Student: The surface this nanobody covers on its target, a PilZ domain-containing protein from Succinivibrionaceae, is a largely hydrophobic patch of strands and loops.

The target sequence is: MSGNKERRTFIRVELPIECRVILKGSVYDAKCLDLSATGMSLLLKNGSLAVGDSIQVISDDADDMPHIDAQAKVVRVIDPRSCKYGIKFEE

The starting binder is: QVQLQESGGGLVQAGGSLRLSCAASGNIFGVVAMGWYRQAPGKEREFVAGILFGFTLYADSVKGRFTISRDNAKNTVYLQMNSLKPEDTAVYYCAAQKFGSEPLYWGQGTQVTVSS

Co-folded model of the target and the binder:
Amino acid sequence: MSGNKERRTFIRVELPIECRVILKGSVYDAKCLDLSATGMSLLLKNGSLAVGDSIQVISDDADDMPHIDAQAKVVRVIDPRSCKYGIKFEE
Amino acid sequence: QVQLQESGGGLVQAGGSLRLSCAASGNIFGVVAMGWYRQAPGKEREFVAGILFGFTLYADSVKGRFTISRDNAKNTVYLQMNSLKPEDTAVYYCAAQKFGSEPLYWGQGTQVTVSS
């Protein structure tokens, strides 16, 4: 009943952040395209992911930027041709 | 359970300033986002300003006039509102969100009234 209103009312930051994705010990370069409390959209620069993959996302070192180091699950393939994925943070 | 308590609202003349506070208490571990929304009579609640993982974000209508900040030691966010206009009149609500969790926590709201 109130879920639509809560989704409309909260923060998503469109801040391109360079990051790394770790999947089963392999490291892939990626860019975070947007960020929320529950997840992010990723653009993977090499390799590919599948729905259900468990990954670690680590933001690259950057001055004055908060570090992100989180476990996540791939929940959506937004565009397989451009390697764009949606991920959900795991608590 | 996170409880949010706003304060600092009131009546102010156009051009004036107010500082709102939102103190968070309870089980606050994992709160990564805090922000301010407002709702004027007959209008939808709208985003004003927020902090997410340390990034600040502002609505276009308040950019340059309002400043959001956080005092982590007090678990409190502030909204410094300068150059206030009658259009800023609204109930201001504090909201918070935990890492990985969809539901928001809301405060009860504080009235800000800007007279011309």

How do they meet?

Tutor: Binder A33, Y37, A95, Q97 and L104 surround target F10. In the binder's CDR2 loop, L52, F53 and F55 converge on target L35, while G100 in CDR3 makes a backbone-to-backbone hydrogen bond with target A37. Every structure and outcome we discuss is a computational prediction, not a measurement.

Student: Binder E102 rests against target T38. Does E102->D render the binder less effective?

Tutor: No, it is predicted to be about equally effective, so the starting design stays. The shorter acid trades that contact for a salt bridge with target K88, apparently an even exchange.

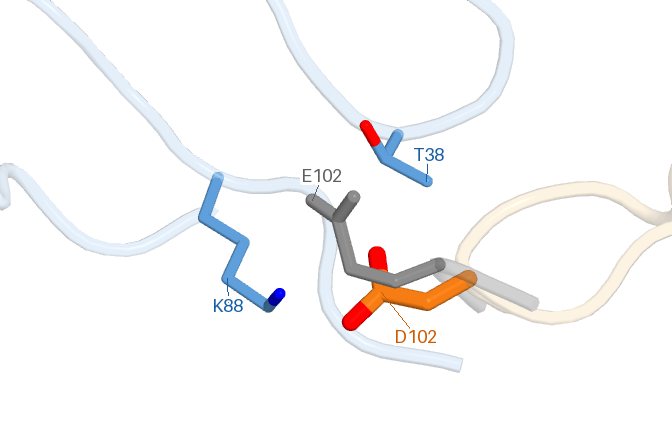
E102->D beside target T38 and K88, with the old side chain gray, the new one orange and target residues blue. Only one of the repeated predictions is pictured each time, with dashes for its possible hydrogen bonds; the text follows the consensus of the predictions, so the two can differ.

Student: Binder M34 grazes target F10 and I11, L52 contacts target I11, V13 and L35 through A37, and P103 has no steady partner. Explain what M34->I/L52->Y/P103->N does to binding.

Tutor: It greatly impairs predicted binding. Y52 lies against target F10, I11 and V13 and hydrogen-bonds to the I11 backbone, but leaves L35 through A37. Binder I34 and N103 contribute little contact. Losing that target stretch may be the cost, though the mutations are not separated.

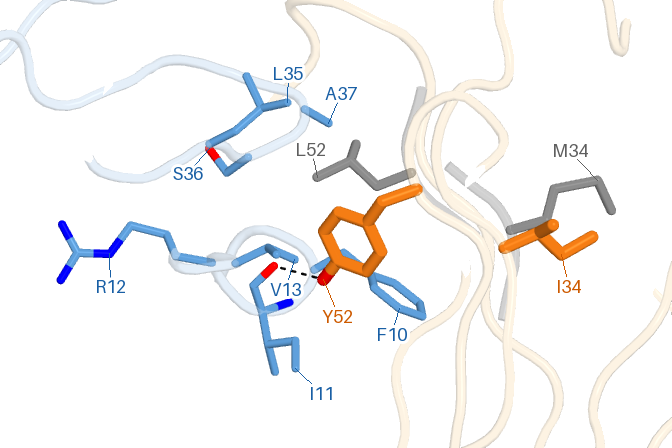
L52->Y and M34->I, with target F10 through V13 and L35 through A37.

Student: Binder A96 skims target F10, and E102 meets target T38. Can A96->P/E102->G be regarded as beneficial?

Tutor: No, it is predicted to be highly detrimental, with no reliable placement on the target. Proline restricts a backbone and glycine loosens it, so either might disturb CDR3.

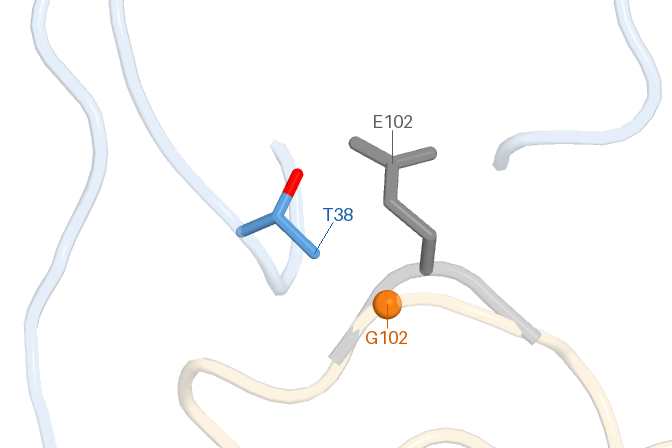
E102->G with target T38.

Student: Binder L57 brushes target I11 and R12, G100 bonds to target A37, and L104 contacts target F10. What happens to affinity with L57->F/G100->F/L104->F?

Tutor: Predicted affinity falls. F57 reaches target V13, F100 keeps its bond and adds target F89 through E91, and F104 stays on target F10. However, binder Y37 loses its hydrogen bond to the F10 backbone, and L52 loses target I11 and V13. The added rings may displace useful contacts.

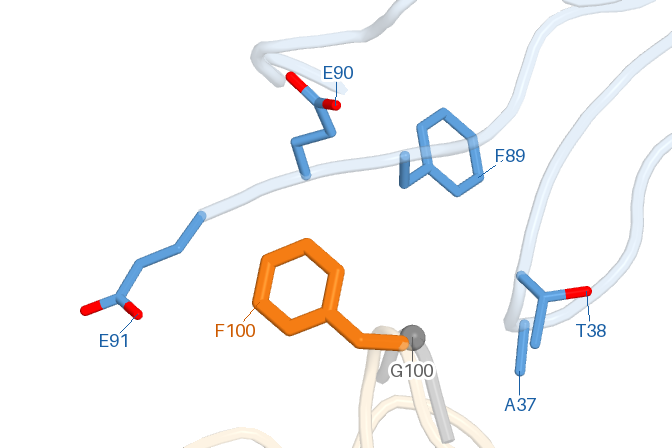
G100->F with target A37, T38 and F89 through E91.

Student: Binder P103 makes no lasting contact. Describe the change in predicted affinity from P103->E.

Tutor: It holds about steady, and the starting design remains the best design so far. The glutamate finds no steady partner either, which probably explains the tolerance.

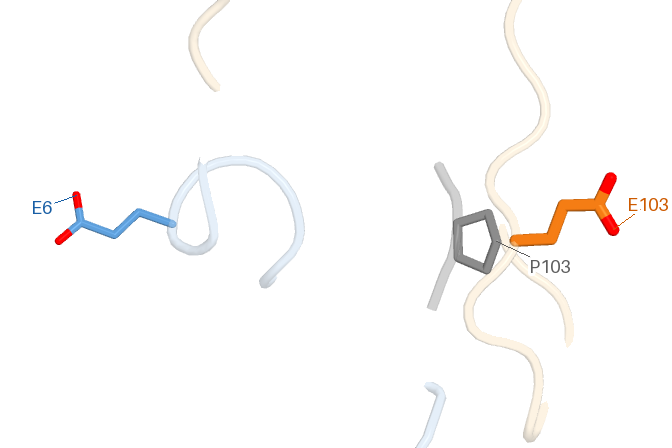
P103->E with target E6.

Student: Binder F55 touches target L15, I17, L35, M65 and P66, while L104 touches target F10. Does F55->L/L104->I make the binder less effective?

Tutor: No, it is predicted to be more effective, and both mutations carry forward. L55 sits against target V13, L15 and P66, and I104 keeps target F10. Binder L57 gains target V13, and E102 forms a salt bridge with target K88. A smaller residue at 55 may let CDR2 settle better, but either mutation could be responsible.

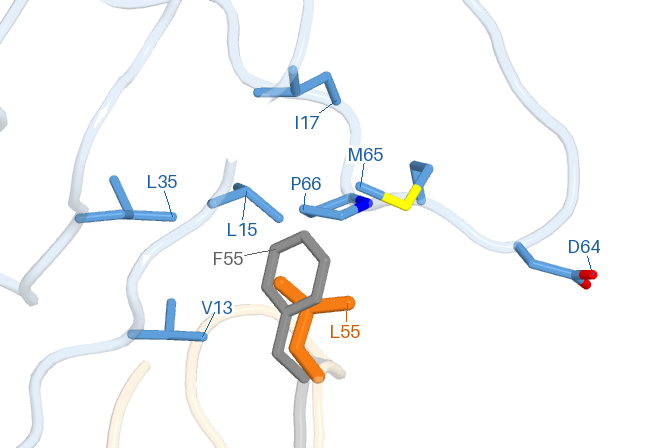
F55->L with target V13, L15, I17, L35, M65 and P66.

Student: Binder L55 now meets target V13, L15 and P66, Q97 meets target F10 and A37, and S101 grazes target T38. Explain what L55->M/Q97->N/S101->R does.

Tutor: It severely impairs modelled binding. M55 loses target V13, N97 loses target F10, R101 only brushes T38, and the salt bridge to target K88 disappears. Asparagine may be too short to reach F10, one of several possible causes.

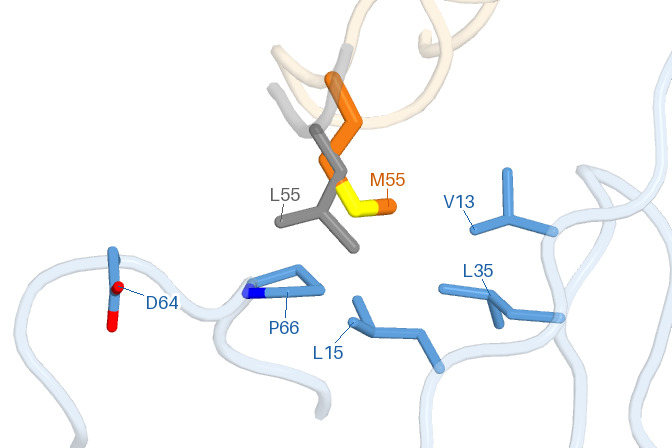
L55->M with target V13, L15, L35, D64 and P66.

Student: Binder P103 still lacks a steady partner. Is P103->E beneficial in the best design so far?

Tutor: No, it is predicted to be inconsequential and is not kept. E103 again makes no lasting contact, so its charge seems to matter little.

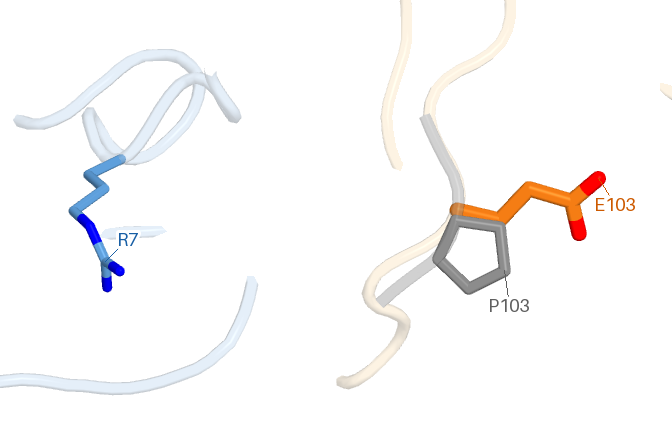
P103->E with target R7.

Student: Binder G50 has no steady contact, G100 bonds to target A37, and E102 pairs with target K88. What happens to affinity with G50->L/G100->Y/E102->L?

Tutor: Computed affinity falls sharply, and no dependable complex emerges. Replacing two glycines with large side chains could strain the binder, and leucine cannot form the salt bridge, but there are no contacts to settle the cause.

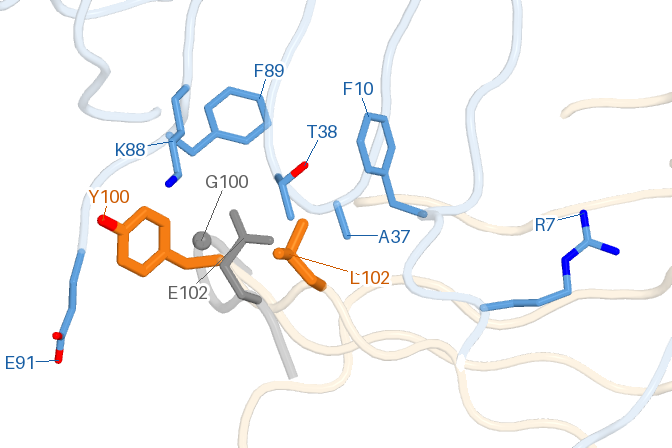
G100->Y and E102->L, with target residues including A37, T38 and K88.

Student: Binder Q97 lies against target F10 and A37, and G100 bonds to that same A37. Describe the change from Q97->L/G100->Q.

Tutor: Predicted affinity drops steeply, and the binder's position becomes uncertain. Both mutations alter partners of target A37, so they may disrupt the fit of CDR3 there.

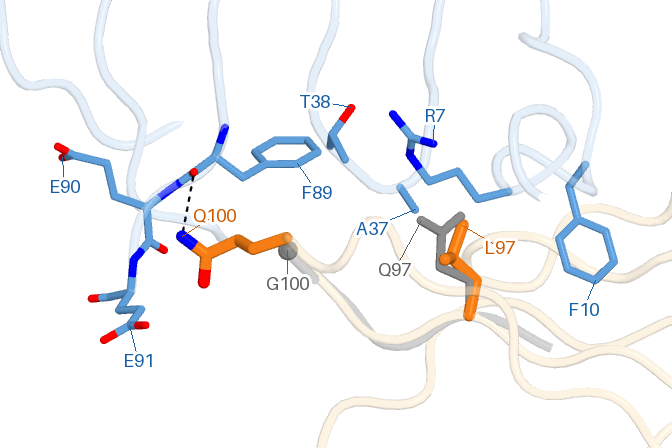
Q97->L/G100->Q with target residues including F10, A37 and F89.

Student: Binder F99 presses on target A70 and F89. Does F99->S render the binder less effective?

Tutor: No, it is predicted to be more effective, and this variant becomes the best design so far. S99 only skims target A37 and F89 through E91. Elsewhere, binder F53 gains a backbone-to-backbone hydrogen bond with target H67, F47 reaches target I11, and A33 regains target F10, although the K88 salt bridge goes. Removing the ring plausibly lets the rest of the binder seat better.

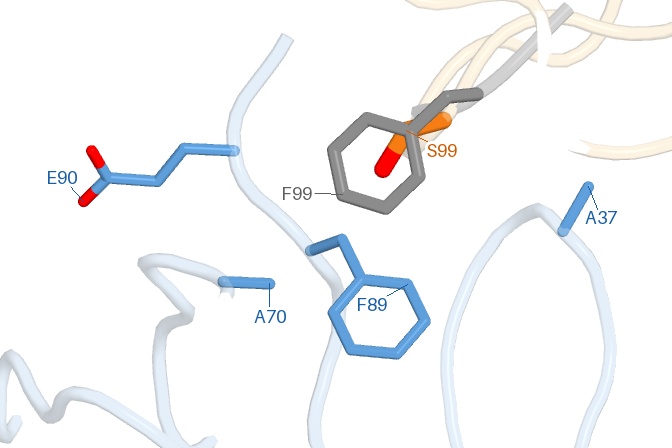
F99->S with target A37, A70, F89 and E90.

Student: Binder E102 now just brushes target T38. Explain what E102->D does here.

Tutor: It leaves predicted binding essentially unchanged, so glutamate stays. Aspartate makes the same faint contact, suggesting that the acid's length hardly matters.

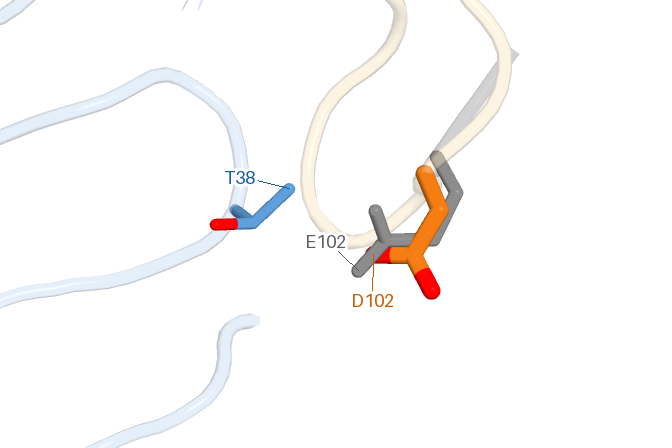
E102->D with target T38.

Student: Binder L52 contacts target I11 and L35 through A37. Can L52->Y alone be regarded as beneficial?

Tutor: No, it is predicted to be strongly detrimental, with no trustworthy binding arrangement. Here the effect belongs to one mutation. Tyrosine's large, rigid ring probably fits poorly in the space leucine occupies.

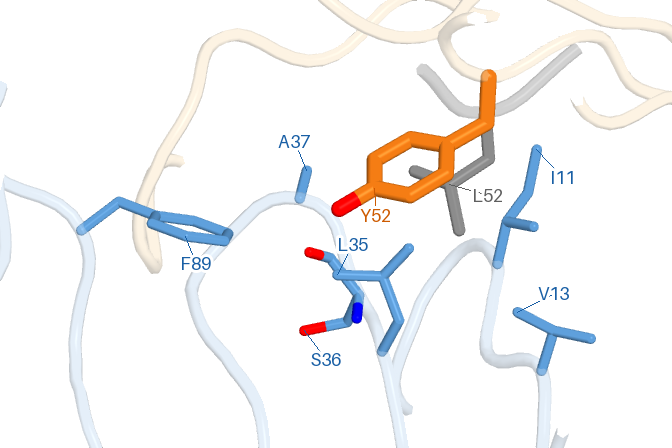
L52->Y laid onto the earlier design's pose, with target I11, V13, L35 through A37 and F89.

Student: Binder A96 lightly touches target F10. What happens to affinity with A96->L?

Tutor: Expected affinity holds about steady, and alanine stays. L96 still only grazes F10, and binder L52 loses target A37. The extra bulk probably points away from the interface.

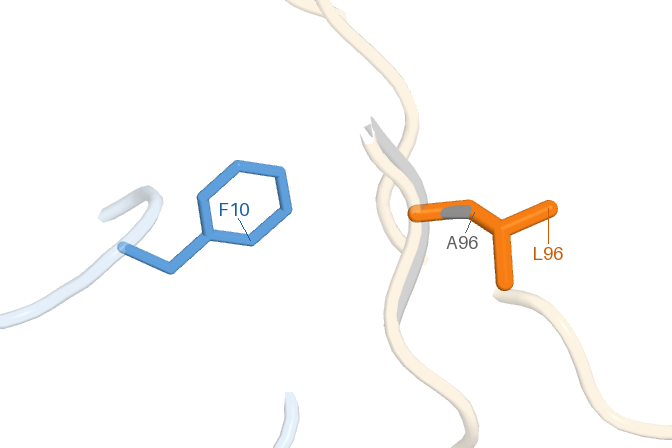
A96->L with target F10.

Student: Binder L52 meets target I11 and L35 through A37, and S101 meets target E91. Binder F53 contacts target L35, P66, I68 and F89 and bonds to H67. Describe the change from L52->I/F53->H/S101->G.

Tutor: Predicted affinity falls a long way, and the binder shifts. I52 keeps only target L35 and S36, H53 contacts target A37 and F89 and bonds to the A37 backbone, and G101 skims target T38. Binder G100 loses its bond to A37. The more polar histidine may suit this hydrophobic patch poorly, though its effect is not isolated.

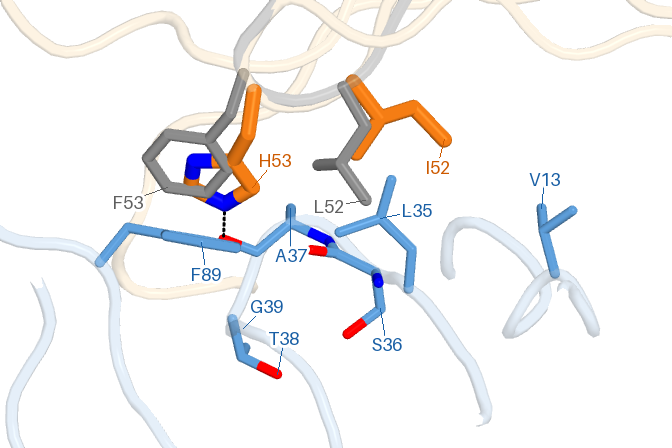
L52->I and F53->H, with the old binder laid onto the new pose, beside target V13, L35 through G39 and F89.

Student: Binder A33 touches target F10, L52 covers target I11 and L35 through A37, and S99 grazes target A37 and F89 through E91. Does A33->V/L52->Y/S99->N make the binder less effective?

Tutor: Yes, it is predicted to be far less effective, and it cannot be placed reliably. L52->Y does comparable harm alone, so we learn little about the other two mutations.

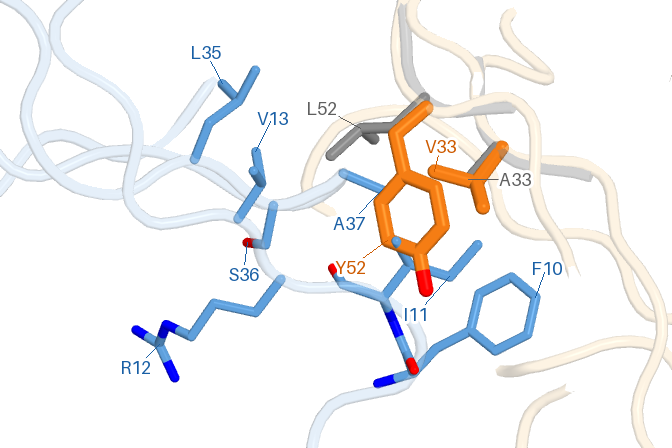
A33->V and L52->Y laid onto the earlier design's pose, with target F10 through V13 and L35 through A37.

Student: The backbone of binder G100 bonds to target A37 and K88, while E102 brushes target T38. Explain what G100->T/E102->D does.

Tutor: It greatly impairs predicted binding. T100 touches target E90 and E91 but loses both hydrogen bonds, while D102 forms a salt bridge with target K88. Since E102->D alone is neutral, threonine is the likely cause, perhaps because its branched side chain hinders the backbone's approach.

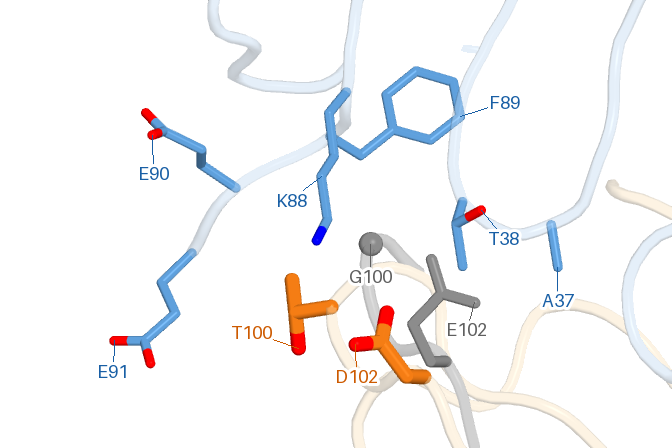
G100->T/E102->D with target A37, T38 and K88 through E91.

Student: Binder T56 and P103 have no steady partners, and S99 skims target A37 and F89 through E91. Can T56->P/S99->I/P103->E be regarded as beneficial?

Tutor: Yes, it is predicted to be beneficial, and all three carry forward. I99 rests on target F89, binder P56 and E103 make no lasting contact, and L52 loses target A37. Isoleucine may restore hydrophobic contact without phenylalanine's bulk, and proline may stiffen CDR2, but no single mutation can take the credit.

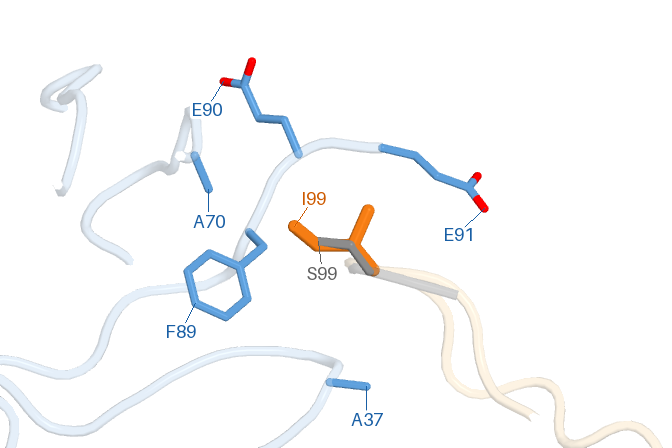
S99->I with target A37, A70 and F89 through E91.

Student: Binder I28, in CDR1, makes no steady contact. What happens to affinity with I28->T?

Tutor: Predicted affinity stays about the same, and isoleucine is retained. Threonine does not engage the target either, which probably explains the result.

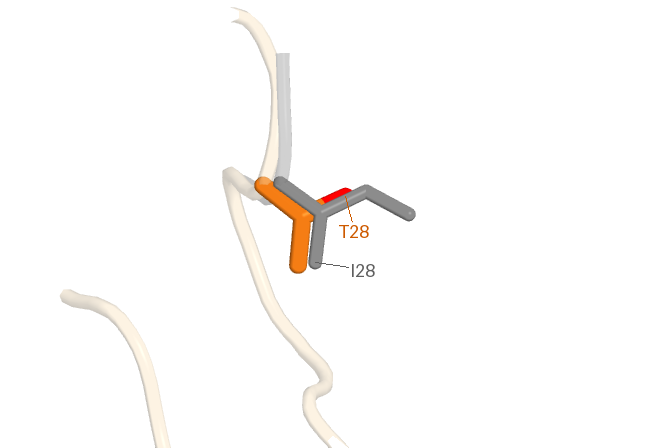
I28->T, with no target residue close enough to be drawn.

Student: Which design is best overall?

Tutor: The one carrying F55->L/T56->P/F99->I/P103->E/L104->I. It is predicted to bind far better than the start, with a confidently modelled interface.

Its sequence is: QVQLQESGGGLVQAGGSLRLSCAASGNIFGVVAMGWYRQAPGKEREFVAGILFGLPLYADSVKGRFTISRDNAKNTVYLQMNSLKPEDTAVYYCAAQKIGSEEIYWGQGTQVTVSS

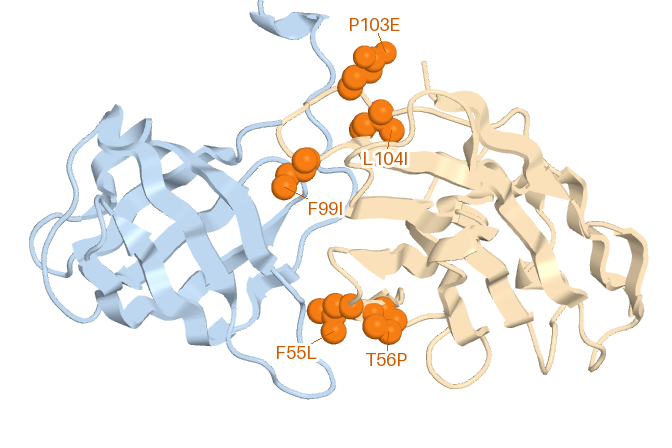
The final complex, with the target pale blue, the binder pale orange and side chains that differ from the start as orange spheres.

Student: What does this target want from a binder?

Tutor: The predictions favor enclosing target F10 with small A33 and A95, aromatic Y37, long polar Q97 and aliphatic I104. In CDR2 they favor leucine at 52 against target I11, L35 and S36, and leucines at 55 and 57 around target V13. Phenylalanine at 53 covers target L35, P66, I68 and F89 while its backbone bonds to H67. In CDR3 they favor glycine at 100, bonding to target A37 and K88, and something smaller than phenylalanine at 99, such as isoleucine against target F89.

Binder positions 28 and 103 appear tolerant, and either acid serves at 102, where a salt bridge brings no clear gain. The predictions argue against tyrosine at 52. Every variant that replaces binder F53, Q97 or G100 also fares worse, though always alongside other mutations, so those residues are safest left alone.